User: The target is thioredoxin-dependent peroxiredoxin: MVSFDVTELPPADPPARGESAPEFVRPLVGAEYWENAALSELAETGPVVLVFYPMDGAFPATYMWTEIRDRGWGADADATVVGVSISTPYEHGAFIDRYDLEYRLFSDPANGVAERYGVVHDLDGMAGVTEPRPAVVLVDGDRTVRYTWAAEEWPEFPPYDETEDAIAEL

The starting binder is this nanobody: QLQLVESGGGLVQAGGSMRLSCAASGSISGYVMGWHRQAPGKQRELVAAIYNEIIYYDDSVKGRFTISRDNTKNTVYLQMNSLKVEDTAVYYCARWRINMPAEYGYWGQGTQVTVSS

Co-folded model of the target and the binder:
Amino acid sequence: MVSFDVTELPPADPPARGESAPEFVRPLVGAEYWENAALSELAETGPVVLVFYPMDGAFPATYMWTEIRDRGWGADADATVVGVSISTPYEHGAFIDRYDLEYRLFSDPANGVAERYGVVHDLDGMAGVTEPRPAVVLVDGDRTVRYTWAAEEWPEFPPYDETEDAIAEL
Amino acid sequence: QLQLVESGGGLVQAGGSMRLSCAASGSISGYVMGWHRQAPGKQRELVAAIYNEIIYYDDSVKGRFTISRDNTKNTVYLQMNSLKVEDTAVYYCARWRINMPAEYGYWGQGTQVTVSS
């Protein structure tokens, strides 16, 4: 019998469907450069899929982002897909390059965005480090939350098909 | 102290197949098990990893390599099919915690795979 090594997480408190998504400004890192961007600025061009995840270099980040890439999220320009994690802009740049990601990643080393979004966890035993739990928040062009999912156990990964269905309904 | 021992490497013709084994001296349950490789003059790179039912493959080996494990034997396998000259490298088995980089885990001493044209 395979033993599952998971830990139940405290309840998440993400923005509810129909609420305005909390604003933030953080370095947004792409393939060639980074600069500060606001969530509101991204939403002006259409729906935004916020993907919260732990730090770059850990297996969950690699697994999540290569899966998202292979599923082609954002390829039809139906939504802007961006990540949020505690990794620095330098680490994001290396991660994007290593896995040939065509996504931009917000750098939030103090984890304040995840805290504002109610998706923090601190169960991996790293003293002095908190991280986002895996979570997805879909925000429409008016910055209204249309879909949310947050991991209830560690490790747990986004329900990719469900999220894709939510994106398709916008 | 955990020991990881790779076996099954050697010389194979391009297009051929080879199976690597990694025997652990302790439990592999609850850890990420993976294969990394290092070609001459290149950095070590993750090739495949398995954690419970979750499996990752590097783009360069997808569809050709299969990772599997037997927790009762504390052994991880890498089945390598349709081998290319570019697959020539030393292959390392590693065991690490899912939330940590593999560098902080346990590593085997490596096994040479040479793919001849």
């Amino acid at each position: 019998m395979v033993s599952f090594d998971v830990t139940e997480l405290p309840p998440a408190d993400p923005p509810a469907r129909g609420e305005s998504a909390p604003e933030f400004v953080r370095p947004l890192v792409g393939a060639e450069y980074w600069e500060n961007a606001a969530l509101s600025e991204l939403a002006e061009t259409g729906p935004v899929v916020l993907v919260f995840y732990p730090m770059d270099g850990a297996f969950p980040a690699t697994y999540m982002w290569t899966e998202i890439r292979d599923r082609g999220w954002g390829a039809d320009a139906d939504a802007t897909v961006v990540g949020v994690s505690i990794s620095t802009p330098y680490e994001h740049g290396a991660f994007i390059d290593r896995y040939d990601l065509e996504y931009r990643l917000f750098s939030d080393p103090a984890n304040g965005v995840a805290e504002r979004y109610g998706v923090v966890h601190d169960l991996d035993g790293m003293a002095g480090v908190t991280e986002p739990r895996p979570a997805v928040v879909l925000v429409d062009g008016d910055r209204t939350v249309r879909y949310t999912w947050a991991a209830e156990e560690w490790p747990e990964f986004p329900p990719y098909d469900e999220t894709e269905d939510a994106i398709a309904e916008l | 102290q955990l020991q990881l021992v790779e076996s099954g490497g050697g010389l194979v013709q391009a297009g051929g197949s080879m199976r690597l084994s990694c025997a652990a001296s302790g439990s592999i349950s609850g850890y990420v098990m993976g294969w990394h490789r290092q070609a001459p003059g290149k950095q070590r790179e993750l090739v495949a990893a398995i954690y419970n039912e979750i499996i990752y493959y590097d783009d360069s080996v997808k569809g050709r390599f299969t990772i599997s494990r037997d927790n009762t034997k504390n052994t991880v396998y890498l089945q390598m099919n349709s081998l290319k000259v570019e697959d020539t490298a030393v292959y390392y088995c590693a065991r690490w915690r899912i939330n940590m980089p593999a560098e902080y885990g346990y590593w085997g001493q490596g096994t040479q795979v040479t793919v001849s044209s």

Advisor: The structures and binding effects described here, however plausible, are computed rather than measured.

User: Numbering sequentially along each chain, what comes of changing the binder's serine 29 to isoleucine, in CDR1?

Advisor: The design comes out level with the start in the prediction. Ser29 only grazes the target's Ser3, and isoleucine grazes Ser3 and Phe4. The added hydrophobic bulk seems to find little to settle against, so the starting design remains the incumbent.

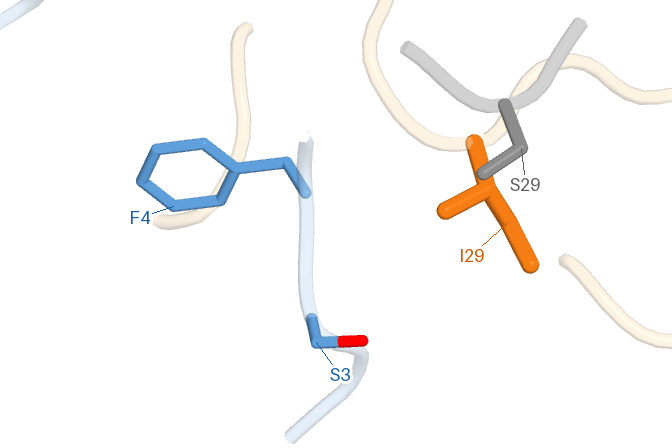
Serine 29 to isoleucine, with the old side chain gray, the new one orange, and the target's Ser3 and Phe4 blue. In every panel, a dashed line is a polar contact in that particular model; some don't hold up in repeat predictions, and the text doesn't count them.

User: What about aspartate 58 to lysine, in CDR2?

Advisor: It comes out far behind in the prediction. Asp58 forms a salt bridge with the target's Arg98, whereas the lysine variant has no reliable modelled pose. Putting a positive charge opposite the arginine probably turns attraction into repulsion. Asp58 stays.

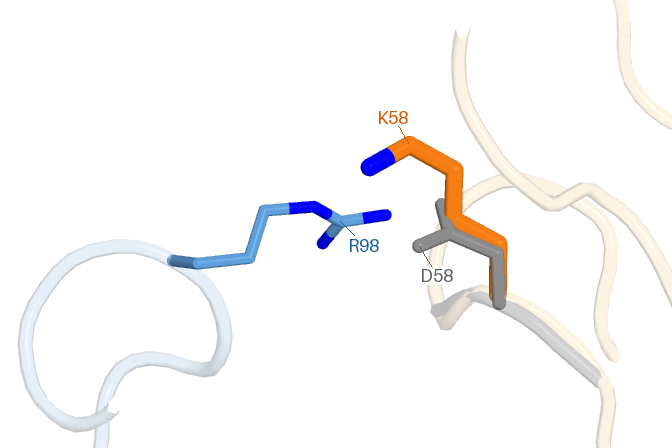
Aspartate 58 to lysine, laid onto the incumbent's pose, with target Arg98.

User: And tyrosine 51 to aspartate in CDR2, together with tryptophan 96 to tyrosine in CDR3?

Advisor: The prediction puts this pair far behind, and neither change is kept. In the incumbent, Tyr51 rests against the target's Pro155 and hydrogen bonds to its Asp5 backbone, while Trp96 brushes its Phe59. The variant cannot be placed with confidence. Trading an aromatic ring for a negative charge near Asp5 could be costly, but the two changes cannot be separated.

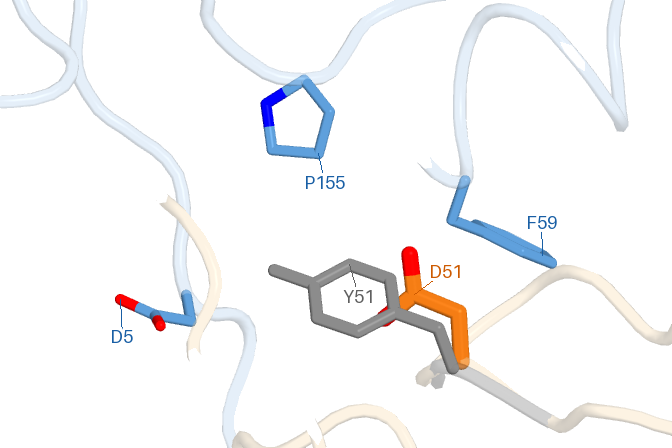
Tyrosine 51 to aspartate, laid onto the incumbent's pose, with target Asp5, Phe59 and Pro155.

User: How does tyrosine 51 to phenylalanine fare alongside asparagine 52 to glycine, both in CDR2?

Advisor: This design comes out ahead in the prediction and becomes the incumbent. Phe51 gives up the hydrogen bond to the target's Asp5 but packs against its Phe4 as well as Pro155. Asn52 skims the target's Phe4, and glycine skims Ser3 and Phe4. A less polar ring may suit this patch, or glycine may let the loop settle, so neither change earns the credit alone.

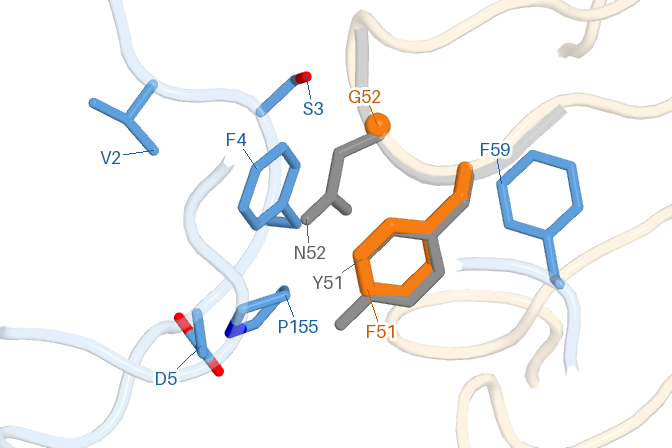
Tyrosine 51 to phenylalanine and asparagine 52 to glycine, with target Ser3, Phe4, Asp5 and Pro155.

User: What does tyrosine 56 to tryptophan do, further along CDR2?

Advisor: It moves ahead in the prediction and is carried forward. Tyr56 lies against the target's Phe59, Thr62 and Thr66. Tryptophan keeps those contacts, reaches Tyr63 and Tyr99, and hydrogen bonds to Thr66. The larger indole appears to cover this helical surface more fully while offering a polar NH group.

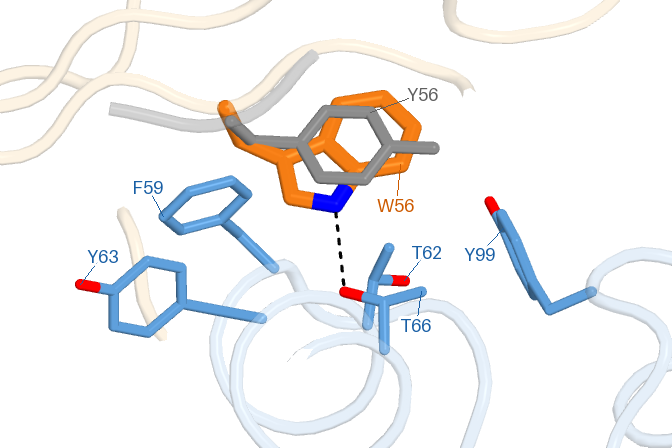
Tyrosine 56 to tryptophan, with target Phe59, Thr62, Tyr63, Thr66 and Tyr99.

User: And glycine 26 to methionine, in CDR1?

Advisor: The prediction is about even, so the incumbent stands. Neither residue makes lasting contact with the target. Elsewhere, the binder's Pro101 settles against the target's Gly57, without evident benefit.

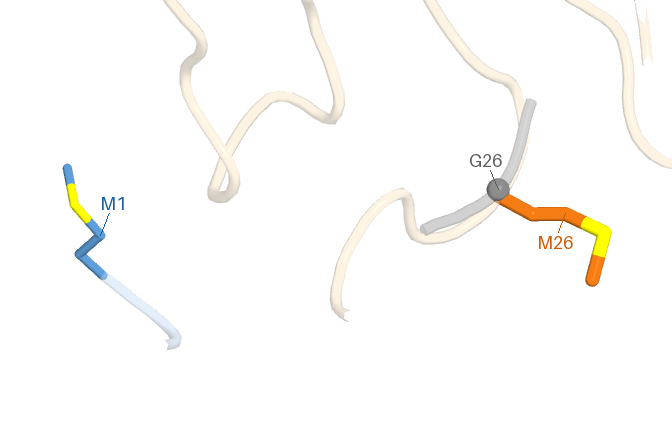
Glycine 26 to methionine, with target Met1.

User: What about glycine 30 to arginine, in the same loop?

Advisor: It comes out level in the prediction and is not kept. Glycine only brushes the target's Phe4, whereas arginine lies against its Asp5 and forms a salt bridge. The cost of desolvating the charges and ordering a long side chain may cancel that attraction.

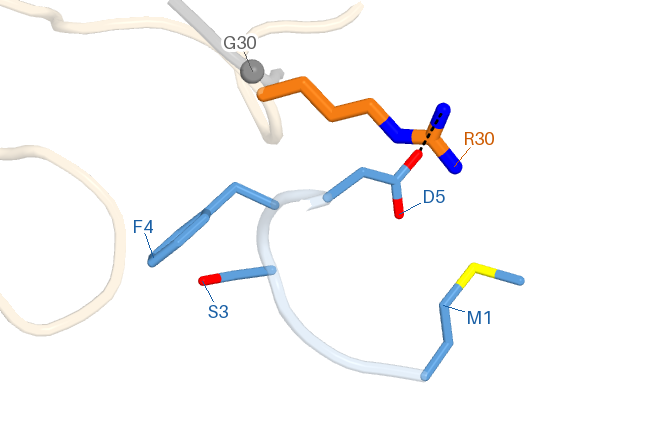
Glycine 30 to arginine, with target Ser3, Phe4 and Asp5.

User: How does alanine 49 to valine do, in CDR2?

Advisor: Valine comes out ahead in the prediction and joins the incumbent. Both residues sit against the target's Phe59, and valine's two extra methyl groups probably fit the ring more snugly. The binder's Val32 loses its own contact with Phe59, apparently an affordable loss.

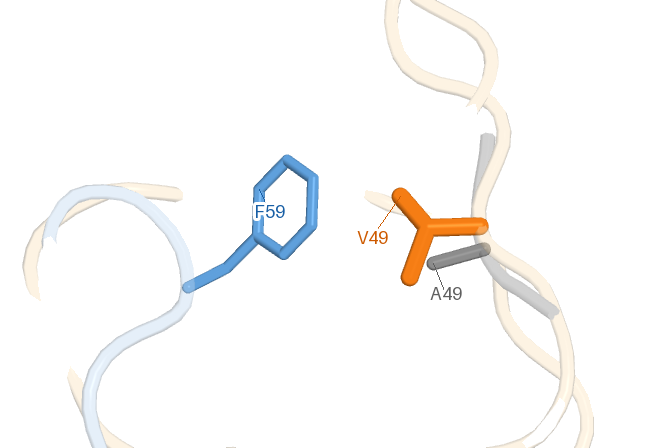
Alanine 49 to valine, with target Phe59.

User: What of valine 49 to phenylalanine, combined with aspartate 58 to arginine?

Advisor: That design falls far behind in the prediction and is dropped. The incumbent has Val49 against the target's Phe59 and Asp58 paired with its Arg98, but the variant has no dependable pose. Charge reversal is a likely cause, given the earlier lysine result, though a bulky ring at 49 may also crowd the interface.

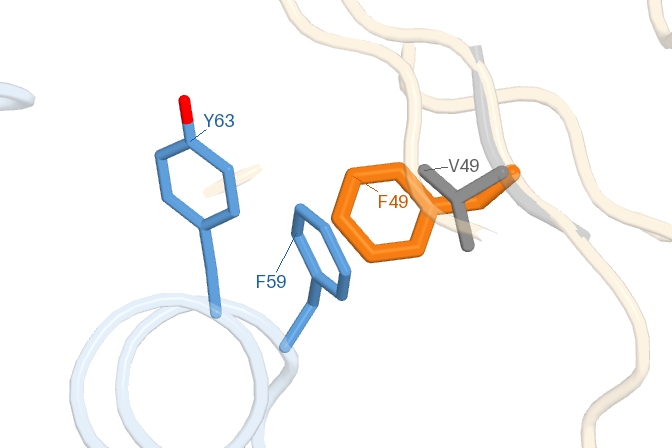
Valine 49 to phenylalanine, laid onto the incumbent's pose, with target Phe59 and Tyr63.

User: And proline 101 to histidine, in CDR3?

Advisor: It comes out behind in the prediction, so proline stays. Pro101 lightly touches the target's Met55, Gly57 and Ala58. Histidine presses more firmly on Met55 and Gly57, but the binder's Ile98 loses its packing against the target's Phe59. Proline's rigidity may help hold CDR3 in a useful shape.

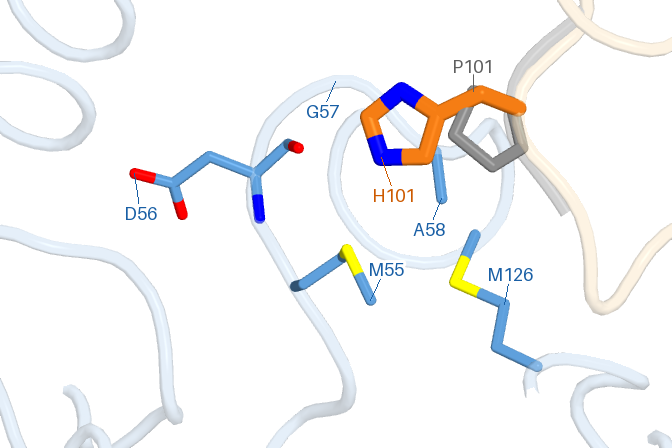
Proline 101 to histidine, with target Met55, Gly57 and Ala58.

User: What happens with glycine 52 to valine, in CDR2?

Advisor: The prediction places it behind the incumbent, which keeps its glycine. Gly52 skims the target's Ser3 and Phe4, and valine skims only Ser3. Such faint contacts explain little, but a branched side chain may restrict a backbone shape that glycine permits.

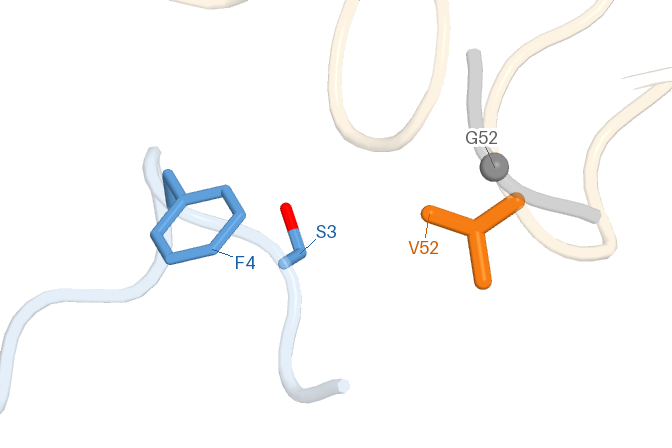
Glycine 52 to valine, with target Ser3 and Phe4.

User: How about arginine 97 to threonine, in CDR3?

Advisor: The two designs come out roughly tied in the prediction, and Arg97 remains. Arginine grazes the target's Leu123 and Asp124, while threonine has no persistent contact. The binder's Ile98 again loses its packing against the target's Phe59, so that loss alone may not explain the histidine result at 101.

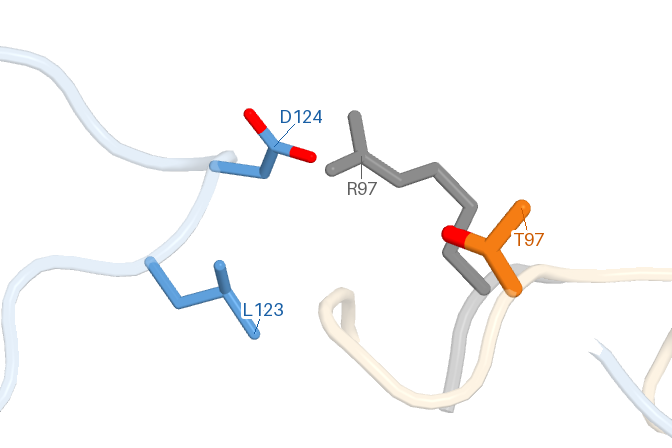
Arginine 97 to threonine, with target Leu123 and Asp124.

User: And phenylalanine 51 to tyrosine in CDR2, with asparagine 99 to glycine in CDR3?

Advisor: Together they come out level in the prediction, leaving the incumbent unchanged. Tyr51 keeps the contact with the target's Pro155 but loses Phe4. Asn99 hydrogen bonds to the target's Leu123 backbone and lies against Asp124 and Trp154, whereas glycine merely brushes Ala58, Asp124, Met126 and Trp154. Unless the changes offset each other, neither Phe51 nor Asn99 looks essential.

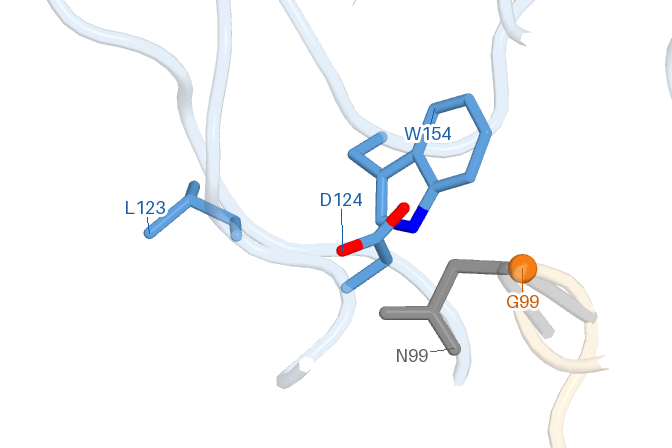
Asparagine 99 to glycine, with target Leu123, Asp124 and Trp154.

User: What does valine 49 to tyrosine do, in CDR2?

Advisor: It lands far behind in the prediction, and valine stays. Tyrosine still meets the target's Phe59 and adds a hydrogen bond to its backbone, while the binder's Val32 and Phe51 also gain contact with that residue. However, the binder's Trp56 loses Phe59, and its Asn99 loses the bond to the target's Leu123. The large ring seems to force its neighbours to rearrange.

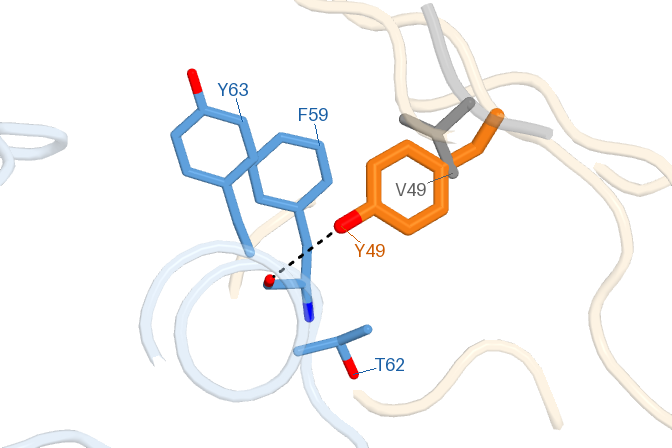
Valine 49 to tyrosine, with target Phe59, Thr62 and Tyr63.

User: What about glycine 52 to histidine in CDR2, plus arginine 97 to leucine in CDR3?

Advisor: The pair comes out behind in the prediction and is set aside. Position 52 trades light contact with the target's Ser3 and Phe4 for a touch on Asp5. Position 97 leaves the target's Leu123 and Asp124 to pack against Phe4, and the binder's Asn99 gains a hydrogen bond to the target's Trp154. A cost from losing glycine would fit the valine result at 52, but leucine may contribute.

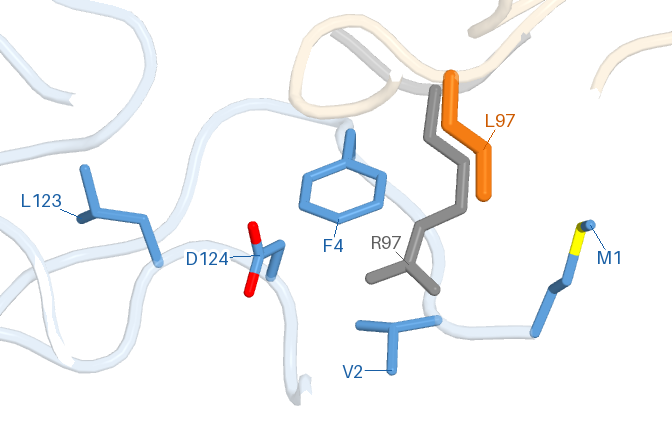
Arginine 97 to leucine, with target Phe4, Leu123 and Asp124.

User: And glutamate 53 to asparagine, in CDR2?

Advisor: It comes out about even in the prediction and is not adopted. Glu53 rests against the target's Ser3, while asparagine only grazes Val2, Ser3 and Phe4. Neither that packing nor the negative charge appears to matter much.

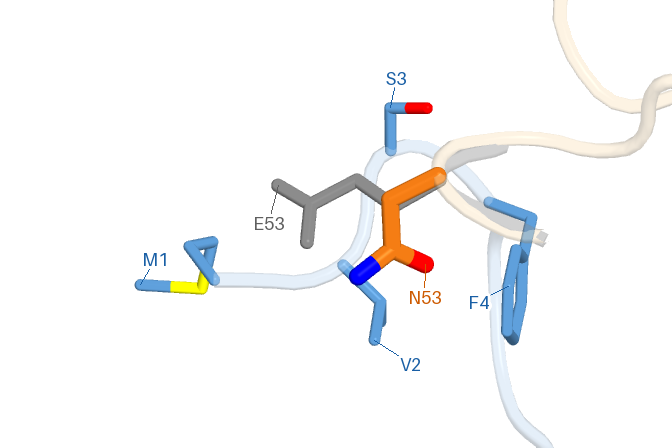
Glutamate 53 to asparagine, with target Val2, Ser3 and Phe4.

User: Which design is best overall?

Advisor: The incumbent carrying tyrosine 51 to phenylalanine, asparagine 52 to glycine, tyrosine 56 to tryptophan and alanine 49 to valine. It comes out far ahead of the start in the prediction, with a confidently modelled interface.

Its sequence is: QLQLVESGGGLVQAGGSMRLSCAASGSISGYVMGWHRQAPGKQRELVAVIFGEIIWYDDSVKGRFTISRDNTKNTVYLQMNSLKVEDTAVYYCARWRINMPAEYGYWGQGTQVTVSS

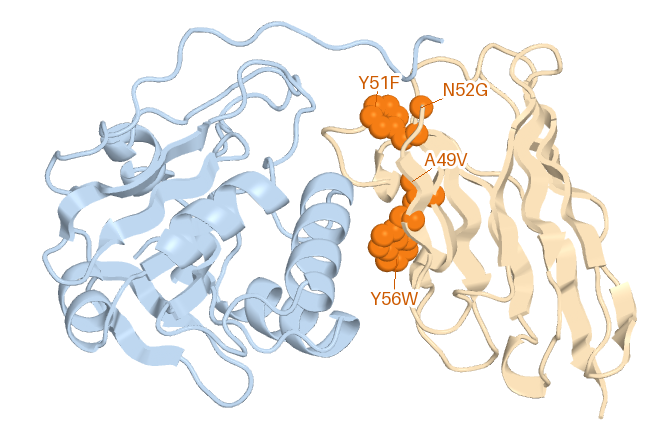
The whole final complex, with the target pale blue, the binder pale orange and the side chains that differ from the start as orange spheres.

User: What does this target want from a binder?

Advisor: The predictions favor a closely fitted hydrophobic surface around the target's Phe59, supplied largely by CDR2. On the binder, that means a compact valine at 49, a broad tryptophan at 56 that also hydrogen bonds to the target's Thr66, an aromatic ring at 51 against the target's Pro155, and glycine at 52. The binder's Ile54 and Ile98 complete the modelled packing around Phe59, though neither is varied, and proline is preferred to histidine at 101.

Beside this patch, they favor a negative charge at binder position 58, facing the target's Arg98. The model also pairs the binder's Glu45, Asp59 and Lys62 with the target's Arg98, Arg69 and Asp70, respectively, although no change probes those salt bridges.

The predictions disfavor a positive charge at 58, a large aromatic at 49, added bulk at 52 and possibly an acid at 51. Extra CDR1 contacts with the target's N-terminal stretch bring no predicted gain, so the fit around Phe59 appears to matter more than simply adding contacts.